Designing an antibody Fv against a Bacillota post-transcriptional regulator

A tryptophan, set in a helix with tyrosine, lysine and arginine close by, is the most distinctive residue of the site examined here. The target is a post-transcriptional regulator from Bacillota, possibly just one domain of it, and the binder is an antibody Fv made of VH and VL chains.

Target sequence: MGKDYSMNQSTFDFIIEYEKDIASGKLVTVDELIKLFEKSRYYNAIIKTYAKTPHSSIWYALKRSGNWERVKPGLYQRT

Starting design: VH: EVQLEESGGGLVTPGGSLRLSCAASGYTISSYDMSWVRQTPEKRLEWVAFIKHGSDYKSYPDTVKGRFTISRDDAKNTLYLQMSSLQSEDTAMYYCTRDEEEEGDYWGRGTTLTVSS VL: QAVVTQESALTTSPGETVTLTCRSSTGAVAIDDHANWVQEKPDHLFTGLIGATNNRSAGVPVRFSGSLIGGKAALTITGAQTEDEAIYFCALDYLNYIVFGGGTKLTVL

Folding the sequences together gives this model.
């Protein structure tokens, strides 16, 4: 495996997959994204050992994707 | 070891253009989000450009939008800031920064731009 | 857009605990405002201390800690040292743009 699995990598992979089918203008909360991430295949046994919640990692994933805007704290819009 | 070294600053008359460079060593710039930040003579910090790794996404505050362009050259491991229509309020020390994800960002040494007649 | 406000100056003494704050004009600072703290020392030496509210960078002394207190981002120096005399900036990251506070000059006497 030439790739480190980390919370940040796992949430980024999740967001890239999730956003593919999300129309421009769709609103989602960070709480909704966390729930979806925790039900996804990206929330595996290694990720579950992390002490940190995925909140910051989801934020970084949204920022690194570049396909979202923050409407207000906790609420994001697909661009 | 990670190093960011800005260069290309100087004296420019109002309306002029200049390109700043930020040579990165110790890592691959295409793997990190990067920004340009300036410190004015009044010692205020202002973010002026952002570029996302892995995509064409870039962003700027309204104060420089349309005048400044951030870009990078992965082969040269160098970040750029192309500035045009320079005004006196653009006078500042300019820094490139690397986003450290959840930690504090890494800062370069800075290069000085003076816009004066 | 948001205005980020910090104390202009604070004075402390070696061994004292001091807390610097960072307030947003748009309301309480939230975890997803991703507060960052940066230290500026003479000769334009900028060091990122803390990101994402409370994550200390490698090599930063453990006496530096970040938190959210009373709707503000906070940088606490527990047991201040003379070399901590510096200007401290906070920045809030709103995903599409970053806003810096005016900086706090910390004097350690």
């Amino acid at each position: 495996m030439g790739k480190d699995y980390s919370m940040n990598q796992s949430t980024f992979d999740f967001i890239i997959e999730y956003e593919k089918d999300i129309a421009s203008g769709k609103l989602v909360t960070v709480d909704e994204l966390i729930k979806l991430f925790e039900k996804s295949r990206y929330y595996n046994a290694i990720i579950k050992t992390y002490a940190k919640t995925p909140h910051s990692s989801i934020w970084y994933a949204l920022k690194r994707s570049g396909n979202w805007e923050r409407v207000k704290p906790g609420l994001y819009q697909r661009t | 070891e990670v190093q960011l070294e800005e260069s290309g600053g100087g004296l420019v008359t109002p309306g002029g253009s200049l390109r700043l460079s930020c040579a990165a060593s110790g890592y691959t710039i295409s793997s990190y989000d990067m920004s340009w930040v300036r410190q004015t003579p009044e010692k205020r910090l202002e973010w002026v450009a952002f570029i996302k790794h892995g995509s064409d996404y870039k962003s700027y505050p309204d104060t420089v939008k349309g005048r400044f362009t951030i870009s990078r050259d992965d082969a040269k491991n160098t970040l750029y800031l192309q500035m045009s229509s320079l005004q006196s309020e653009d006078t500042a020390m300019y820094y490139c920064t690397r986003d450290e994800e959840e930690e504090g960002d890494y800062w370069g040494r800075g290069t000085t731009l003076t816009v004066s007649s | 857009q948001a205005v980020v406000t910090q104390e202009s100056a604070l004075t402390t003494s070696p061994g004292e605990t001091v807390t610097l704050t960072c307030r947003s004009s748009t309301g309480a600072v939230a975890i997803d405002d991703h507060a960052n703290w940066v230290q500026e020392k003479p000769d334009h030496l900028f060091t990122g201390l803390i990101g994402a509210t409370n994550n200390r960078s490698a090599g930063v002394p453990v006496r530096f800690s970040g938190s959210l207190i009373g709707g503000k981002a906070a940088l606490t120096i527990t047991g201040a040292q003379t070399e901590d005399e510096a200007i401290y900036f906070c920045a809030l990251d709103y995903l599409n743009y970053i806003v810096f506070g005016g900086g706090t000059k910390l004097t350690v006497l």

Every structure and verdict here is a computed view of the interface, with nothing measured at the bench. Binder residues are marked VH or VL and numbered sequentially along each chain, not by an antibody scheme; unmarked residues are the target's. A script chooses the edits and applies them to the current lead. At first that is the starting design, which has no reliable placement on the target.

Candidate 1. VL D32->H, in CDR-L1, is a drop: it is predicted to bind the target worse. A small acid gives way to a larger, mostly neutral ring. Neither version is placed with confidence, so contacts cannot explain the loss.

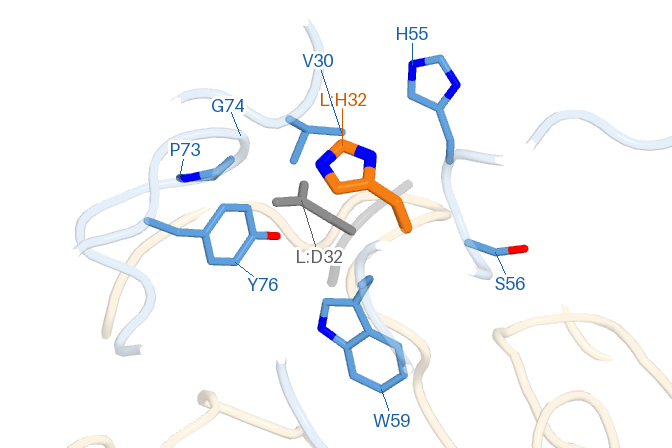
VL D32->H with target H55, W59, P73 and Y76, showing the old side chain in gray, the new one in orange and target residues in blue. In every panel, a dashed line is a polar contact in that particular model; the description keeps to bonds found in a majority of the models.

Candidate 2. With VH E102->D, in CDR-H3, predicted binding stays about the same. The shorter acid forms a salt bridge with target K52 and a hydrogen bond to S56, whereas the glutamate has no dependable contacts to compare. Plausible contacts alone do not make a better design, and the edit is left behind.

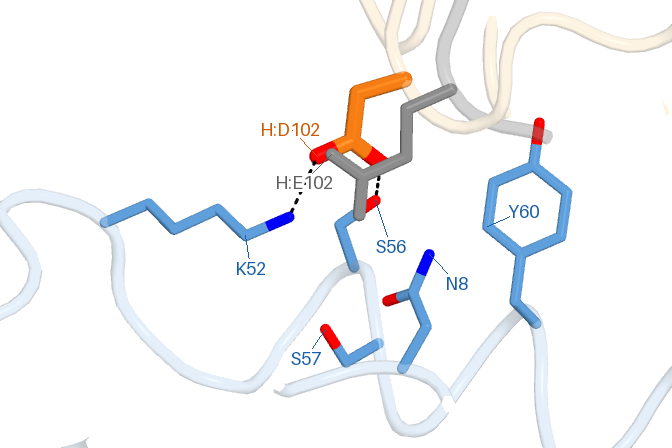
VH E102->D with target N8, K52, S56, S57 and Y60.

Candidate 3. The computed affinity of VL D32->N/VL Y94->N, set against the current lead, comes out behind. CDR-L1 loses a charge and CDR-L3 an aromatic ring. With no trustworthy pose before or after, the loss cannot be traced to either edit.

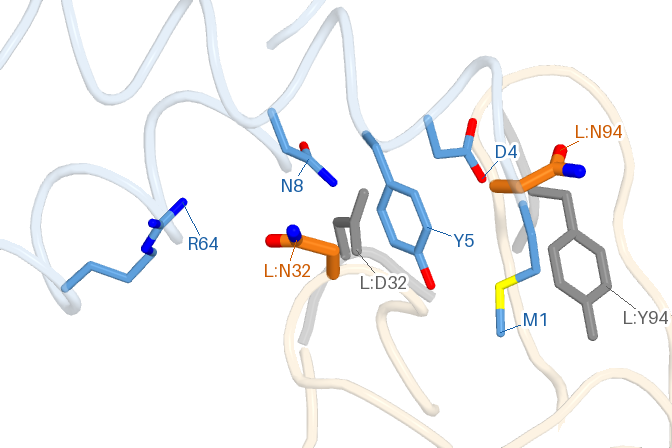
VL D32->N/VL Y94->N, with the old binder laid onto the new pose, and target M1, D4, Y5, N8 and R64.

Candidate 4. VL D33->Y/VL L95->F looks, as modelled, like neither a better nor a worse binder than the current lead. The CDR-L3 phenylalanine lies against W59, L62, K63, W68, E69, R70 and Y76, with a backbone hydrogen bond to K63, while the CDR-L1 tyrosine only grazes R70 and P73. The unplaced starting design offers no contacts for comparison, and it remains the current lead.

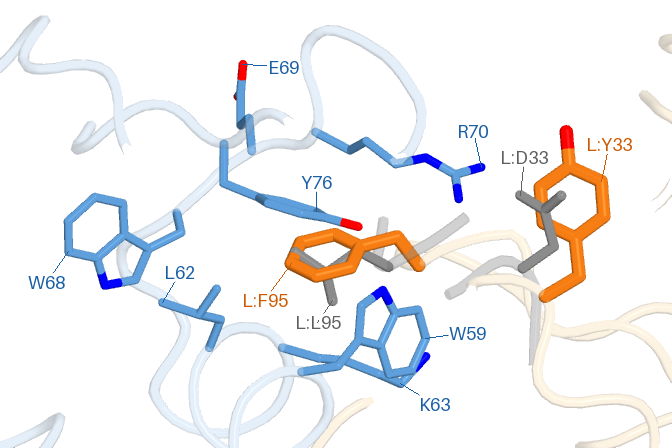
VL D33->Y/VL L95->F with target W59, K63, W68, R70 and Y76.

Candidate 5. VH K52->T/VH E101->P is a keeper, predicted to bind far better. The previously uncertain binder now settles into a defined pose, with the CDR-H2 threonine against R64 and the CDR-H3 proline against N8 and Y60. Removing a lysine beside target R64 may relieve charge repulsion, and proline may steady its loop, but neither edit is tested alone. Both are carried forward.

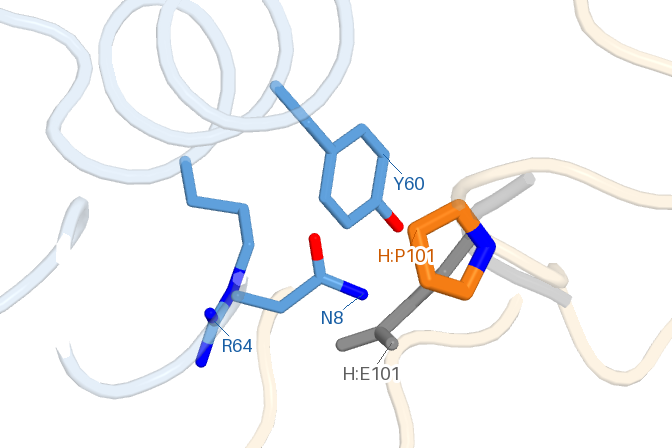
VH E101->P with target N8, Y60 and R64.

Candidate 6. For VH P101->T, predicted binding persists about unchanged. Threonine gives up proline's contact with N8 but stays against Y60 and adds a backbone hydrogen bond to it. Elsewhere, VL H34 reaches Y60, while the hydrogen bonds from VH D33 to Y60 and from VH H53 to R64 disappear. This apparently even trade suggests that the proline ring is not essential, though the current lead retains it.

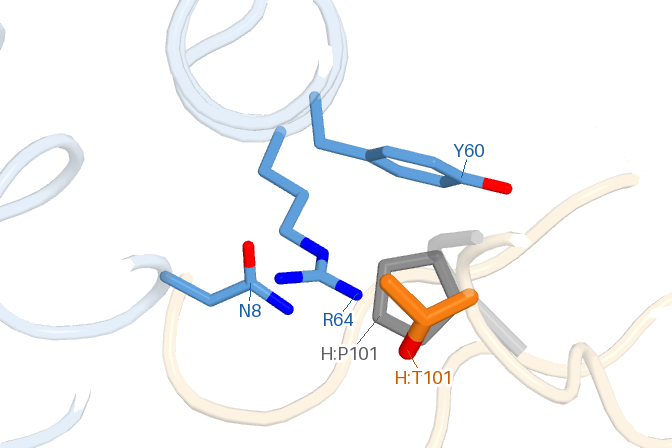
VH P101->T with target N8, Y60 and R64.

Candidate 7. The predicted affinity of VH D33->N, in CDR-H1, falls behind that of the current lead. Aspartate hydrogen-bonds to Y60 and rests against R64, forming a salt bridge, whereas the neutral amide only brushes Y60, K63 and R64. The likely cost is giving up those interactions with no close packing to replace them.

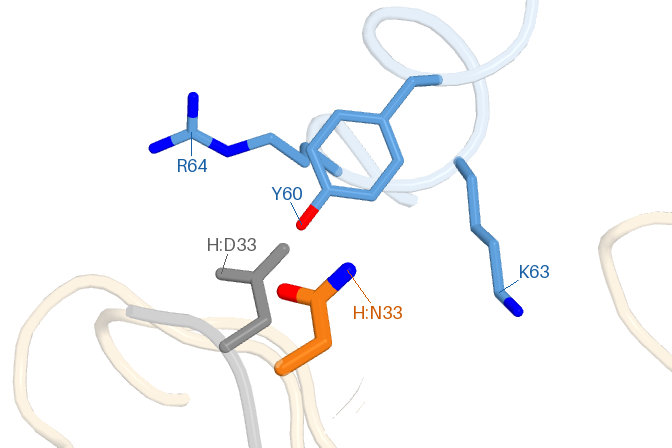
VH D33->N with target Y60, K63 and R64.

Candidate 8. VL D93->L, in CDR-L3, looks like a far worse binder in the prediction. The aspartate lies against W59 and pairs its charge with K63; with leucine, the binder has no reliable pose. A hydrocarbon side chain might suit the tryptophan but cannot pair with the lysine, so this single edit suggests that the salt bridge helps anchor the interface.

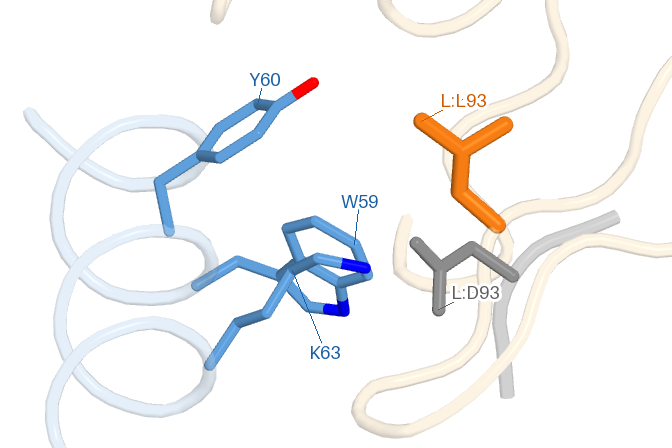
VL D93->L with target W59, Y60 and K63.

Candidate 9. VH T52->E/VL D33->E is a drop, expected to bind far worse. In the current lead, VH T52 touches R64 and VL D33 forms a salt bridge with R70. Glutamates near these arginines sound favorable, yet the pose becomes uncertain. The longer side chains may fit poorly, although either edit could be responsible.

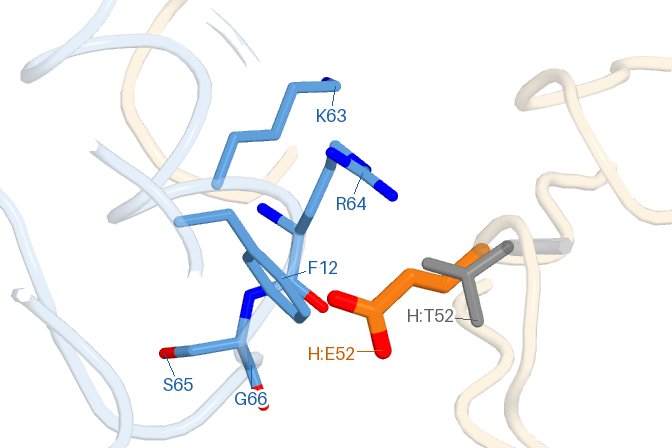
VH T52->E, with the variant laid onto the earlier design's pose, and target F12, K63, R64, S65 and G66.

Candidate 10. For VH E102->T/VL D93->E/VL N96->L, modelled binding deteriorates sharply, and no dependable pose remains. Beforehand, VH E102 only skims N8, S56 and S57, and VL N96 does the same at W68 and E69. Suspicion therefore falls on VL D93, where extra length could spoil the fit with W59 and K63 despite the conserved charge, but that edit is not isolated.

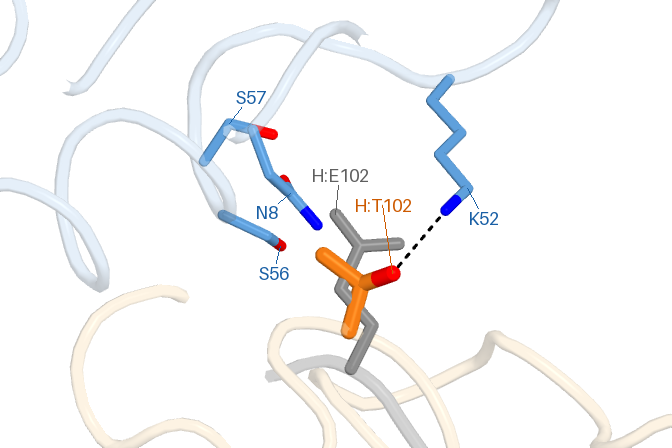
VH E102->T with target N8, K52, S56 and S57.

Candidate 11. The computed affinity of VL H34->R, in CDR-L1, comes out ahead. Histidine rests against W59; arginine keeps that contact and also reaches S56, hydrogen-bonding to it. VL N96 gains a hydrogen bond to the W68 backbone as well. Arginine's length and flat, polar tip plausibly let it serve both the ring and the hydroxyl. This candidate becomes the current lead.

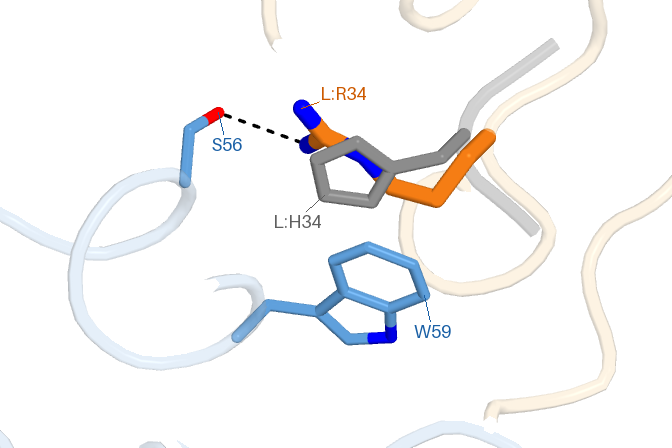
VL H34->R with target S56 and W59.

Candidate 12. VH F50->H/VH Y57->E/VL L95->Y is modelled as a far worse binder than the current lead. In CDR-H2, VH F50 lies against K63 and VH Y57 against G66, while VL L95 nestles among W59, L62, K63, W68, E69 and Y76. After the edits, the binder cannot be placed reliably. Added polarity at these packing positions may be to blame; ring bulk at VL 95 is a less convincing cause, since phenylalanine fits there in candidate 4.

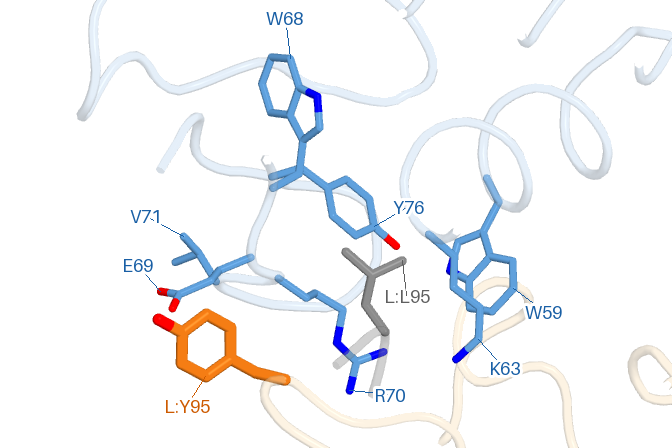
VL L95->Y, with the variant laid onto the earlier design's pose, and target W59, K63, W68, E69 and Y76.

Candidate 13. VH H53->Y/VH E102->D/VL R34->E is a drop, with far worse predicted binding. The contacts do not explain it well. The CDR-H2 tyrosine preserves histidine's packing and hydrogen bond with R64, VH D102 gains bonds to N8 and K52, and VL E34 still meets S56 and W59. VL I31 and VL D32 even add contacts, while VL 34 loses packing on S56 and VL N96 on E69. One possibility is that another acid beside VL D32 and VL D33 crowds too much negative charge into the loop.

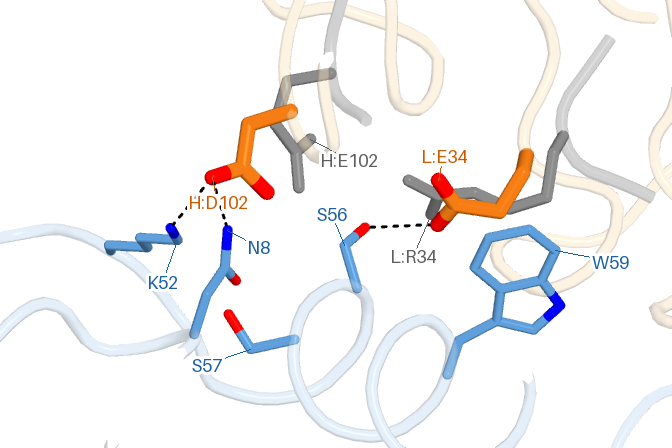
VL R34->E/VH E102->D with target N8, K52, S56, S57 and W59.

Candidate 14. With VH F50->R/VL A30->T/VL D93->I, binding is expected to deteriorate greatly. The current lead has VH F50 on K63, VL A30 of CDR-L1 on P73, and VL D93 at W59 and K63; the candidate has no settled pose. Taking away the lysine's acidic partner while adding a positive charge nearby is a plausible cause, consistent with candidate 8, though the edits cannot be separated.

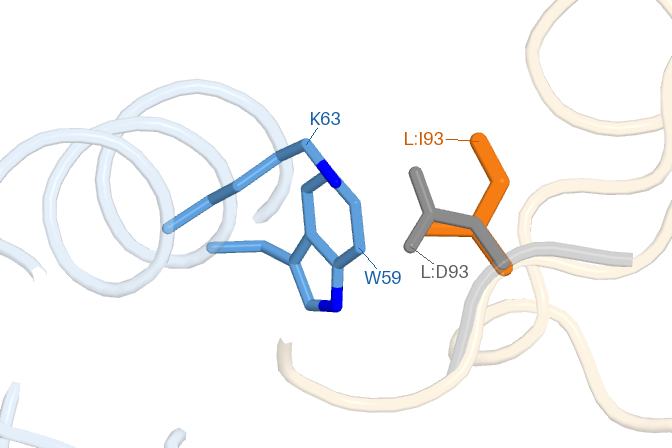
VL D93->I, with the variant laid onto the earlier design's pose, and target W59 and K63.

Candidate 15. The predicted affinity of VH D33->M/VH E102->D/VL N96->R, set against the current lead, comes out ahead. Methionine trades a hydrogen bond to Y60 for packing across Y60, K63 and R64, which asparagine scarcely provides in candidate 7. VH D102 bonds to K52 and S56, where glutamate only grazes S56. In CDR-L3, VL R96 adds a salt bridge with E69 and hydrogen-bonds to the backbone of G66 in place of W68. Elsewhere, VH H53 reaches Y60 and VL D32 gains a backbone hydrogen bond to R70, while VL L95 loses its own to K63. No single edit can claim the gain, and all three are carried forward.

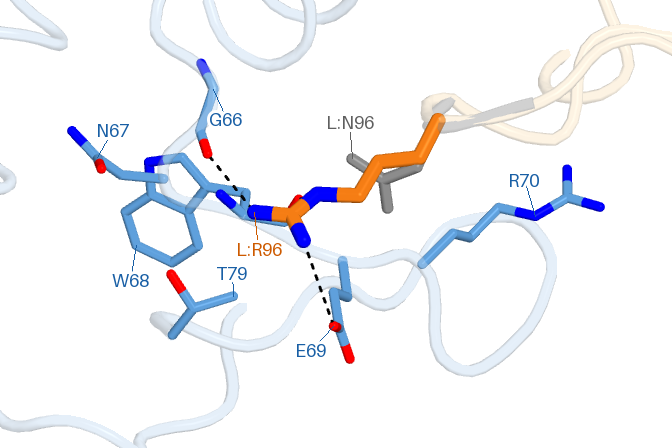
VL N96->R with target G66, N67, W68, E69, R70 and T79.

Candidate 16. VL D93->P/VL Y94->E looks, by computation, like a far worse binder. Proline touches Y60 and K63 but lacks aspartate's salt bridge and W59 contact, and glutamate finds no steady partner where tyrosine brushes R70. The whole binder shifts, with VH M33 and VH F50 leaving K63 and meeting F12. This again fits an anchoring role for VL D93, though the second edit may contribute.

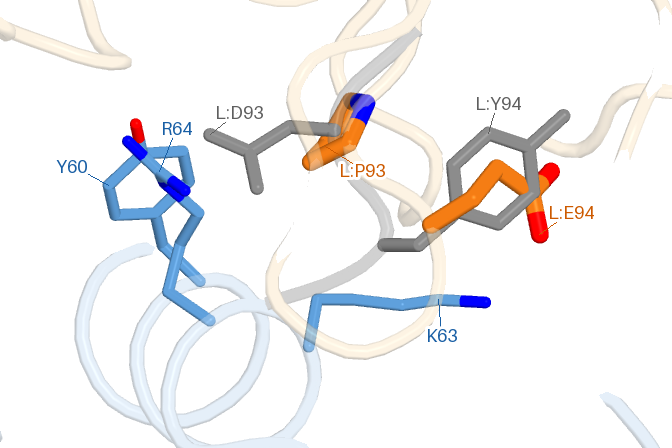
VL D93->P/VL Y94->E, with the old binder laid onto the new pose, and target Y60, K63 and R64.

Candidate 17. VH Y57->F/VH D102->G/VL R34->M brings no real gain or loss in predicted binding. Phenylalanine still covers G66, and methionine keeps arginine's packing on S56 and W59 without its hydrogen bond. Glycine gives up the bonds to K52 and S56, and VH H53 loses touch with Y60. Packing may matter more than polar bonds at these positions, unless the edits offset one another. The current lead stays.

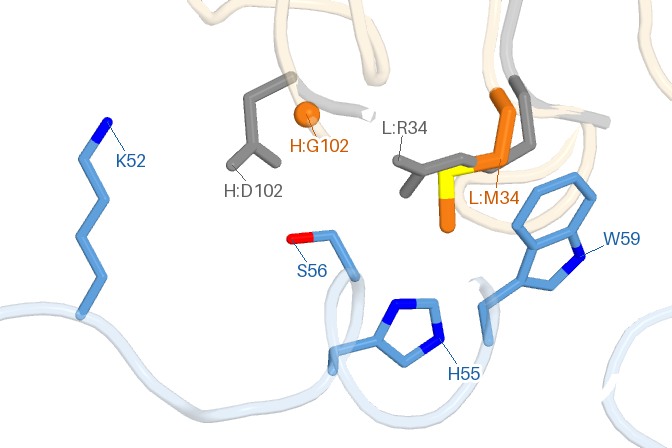
VL R34->M/VH D102->G with target K52, H55, S56 and W59.

The best design overall is candidate 15, which has a confidently modelled interface and is predicted to bind far better than the start. It carries VH D33->M/VH K52->T/VH E101->P/VH E102->D/VL H34->R/VL N96->R.

Final design: VH: EVQLEESGGGLVTPGGSLRLSCAASGYTISSYMMSWVRQTPEKRLEWVAFITHGSDYKSYPDTVKGRFTISRDDAKNTLYLQMSSLQSEDTAMYYCTRDEPDEGDYWGRGTTLTVSS VL: QAVVTQESALTTSPGETVTLTCRSSTGAVAIDDRANWVQEKPDHLFTGLIGATNNRSAGVPVRFSGSLIGGKAALTITGAQTEDEAIYFCALDYLRYIVFGGGTKLTVL

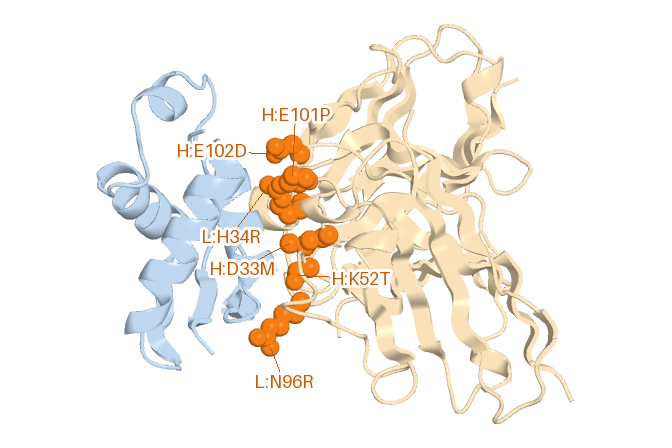
The whole final complex, with the target in pale blue, the binder in pale orange and side chains that differ from the start as orange spheres.

The predictions favor a binder that covers W59 and Y60 while accommodating the positive charges around them. The clearest preference is for aspartate at VL 93, against W59 and paired with K63. Beside it, hydrophobic VL L95 fills the patch lined by W59, L62, W68 and Y76. VL 34 favors a long side chain spanning S56 and W59: arginine helps on its own, and methionine appears tolerated. VL D32 hydrogen-bonds to Y76 and the G74 backbone, VL D33 pairs with R70, and VL R96 pairs with E69.

On VH, the favored arrangement packs closely over Y60, K63 and R64, using VH M33, VH F50, VH H53, a small neutral threonine at VH 52, and proline or threonine at VH 101. Most of these choices are supported only in combination. The salt bridge from VH D102 to target K52 appears dispensable.

The predictions argue against replacing VL D93, since every candidate that does so fares far worse, and against histidine at VL 32 or asparagine at VH 33. With less certainty, because the edits come in groups, they also disfavor a polar or charged residue at VH 50, a long charged one at VH 52, and an acid at VL 34.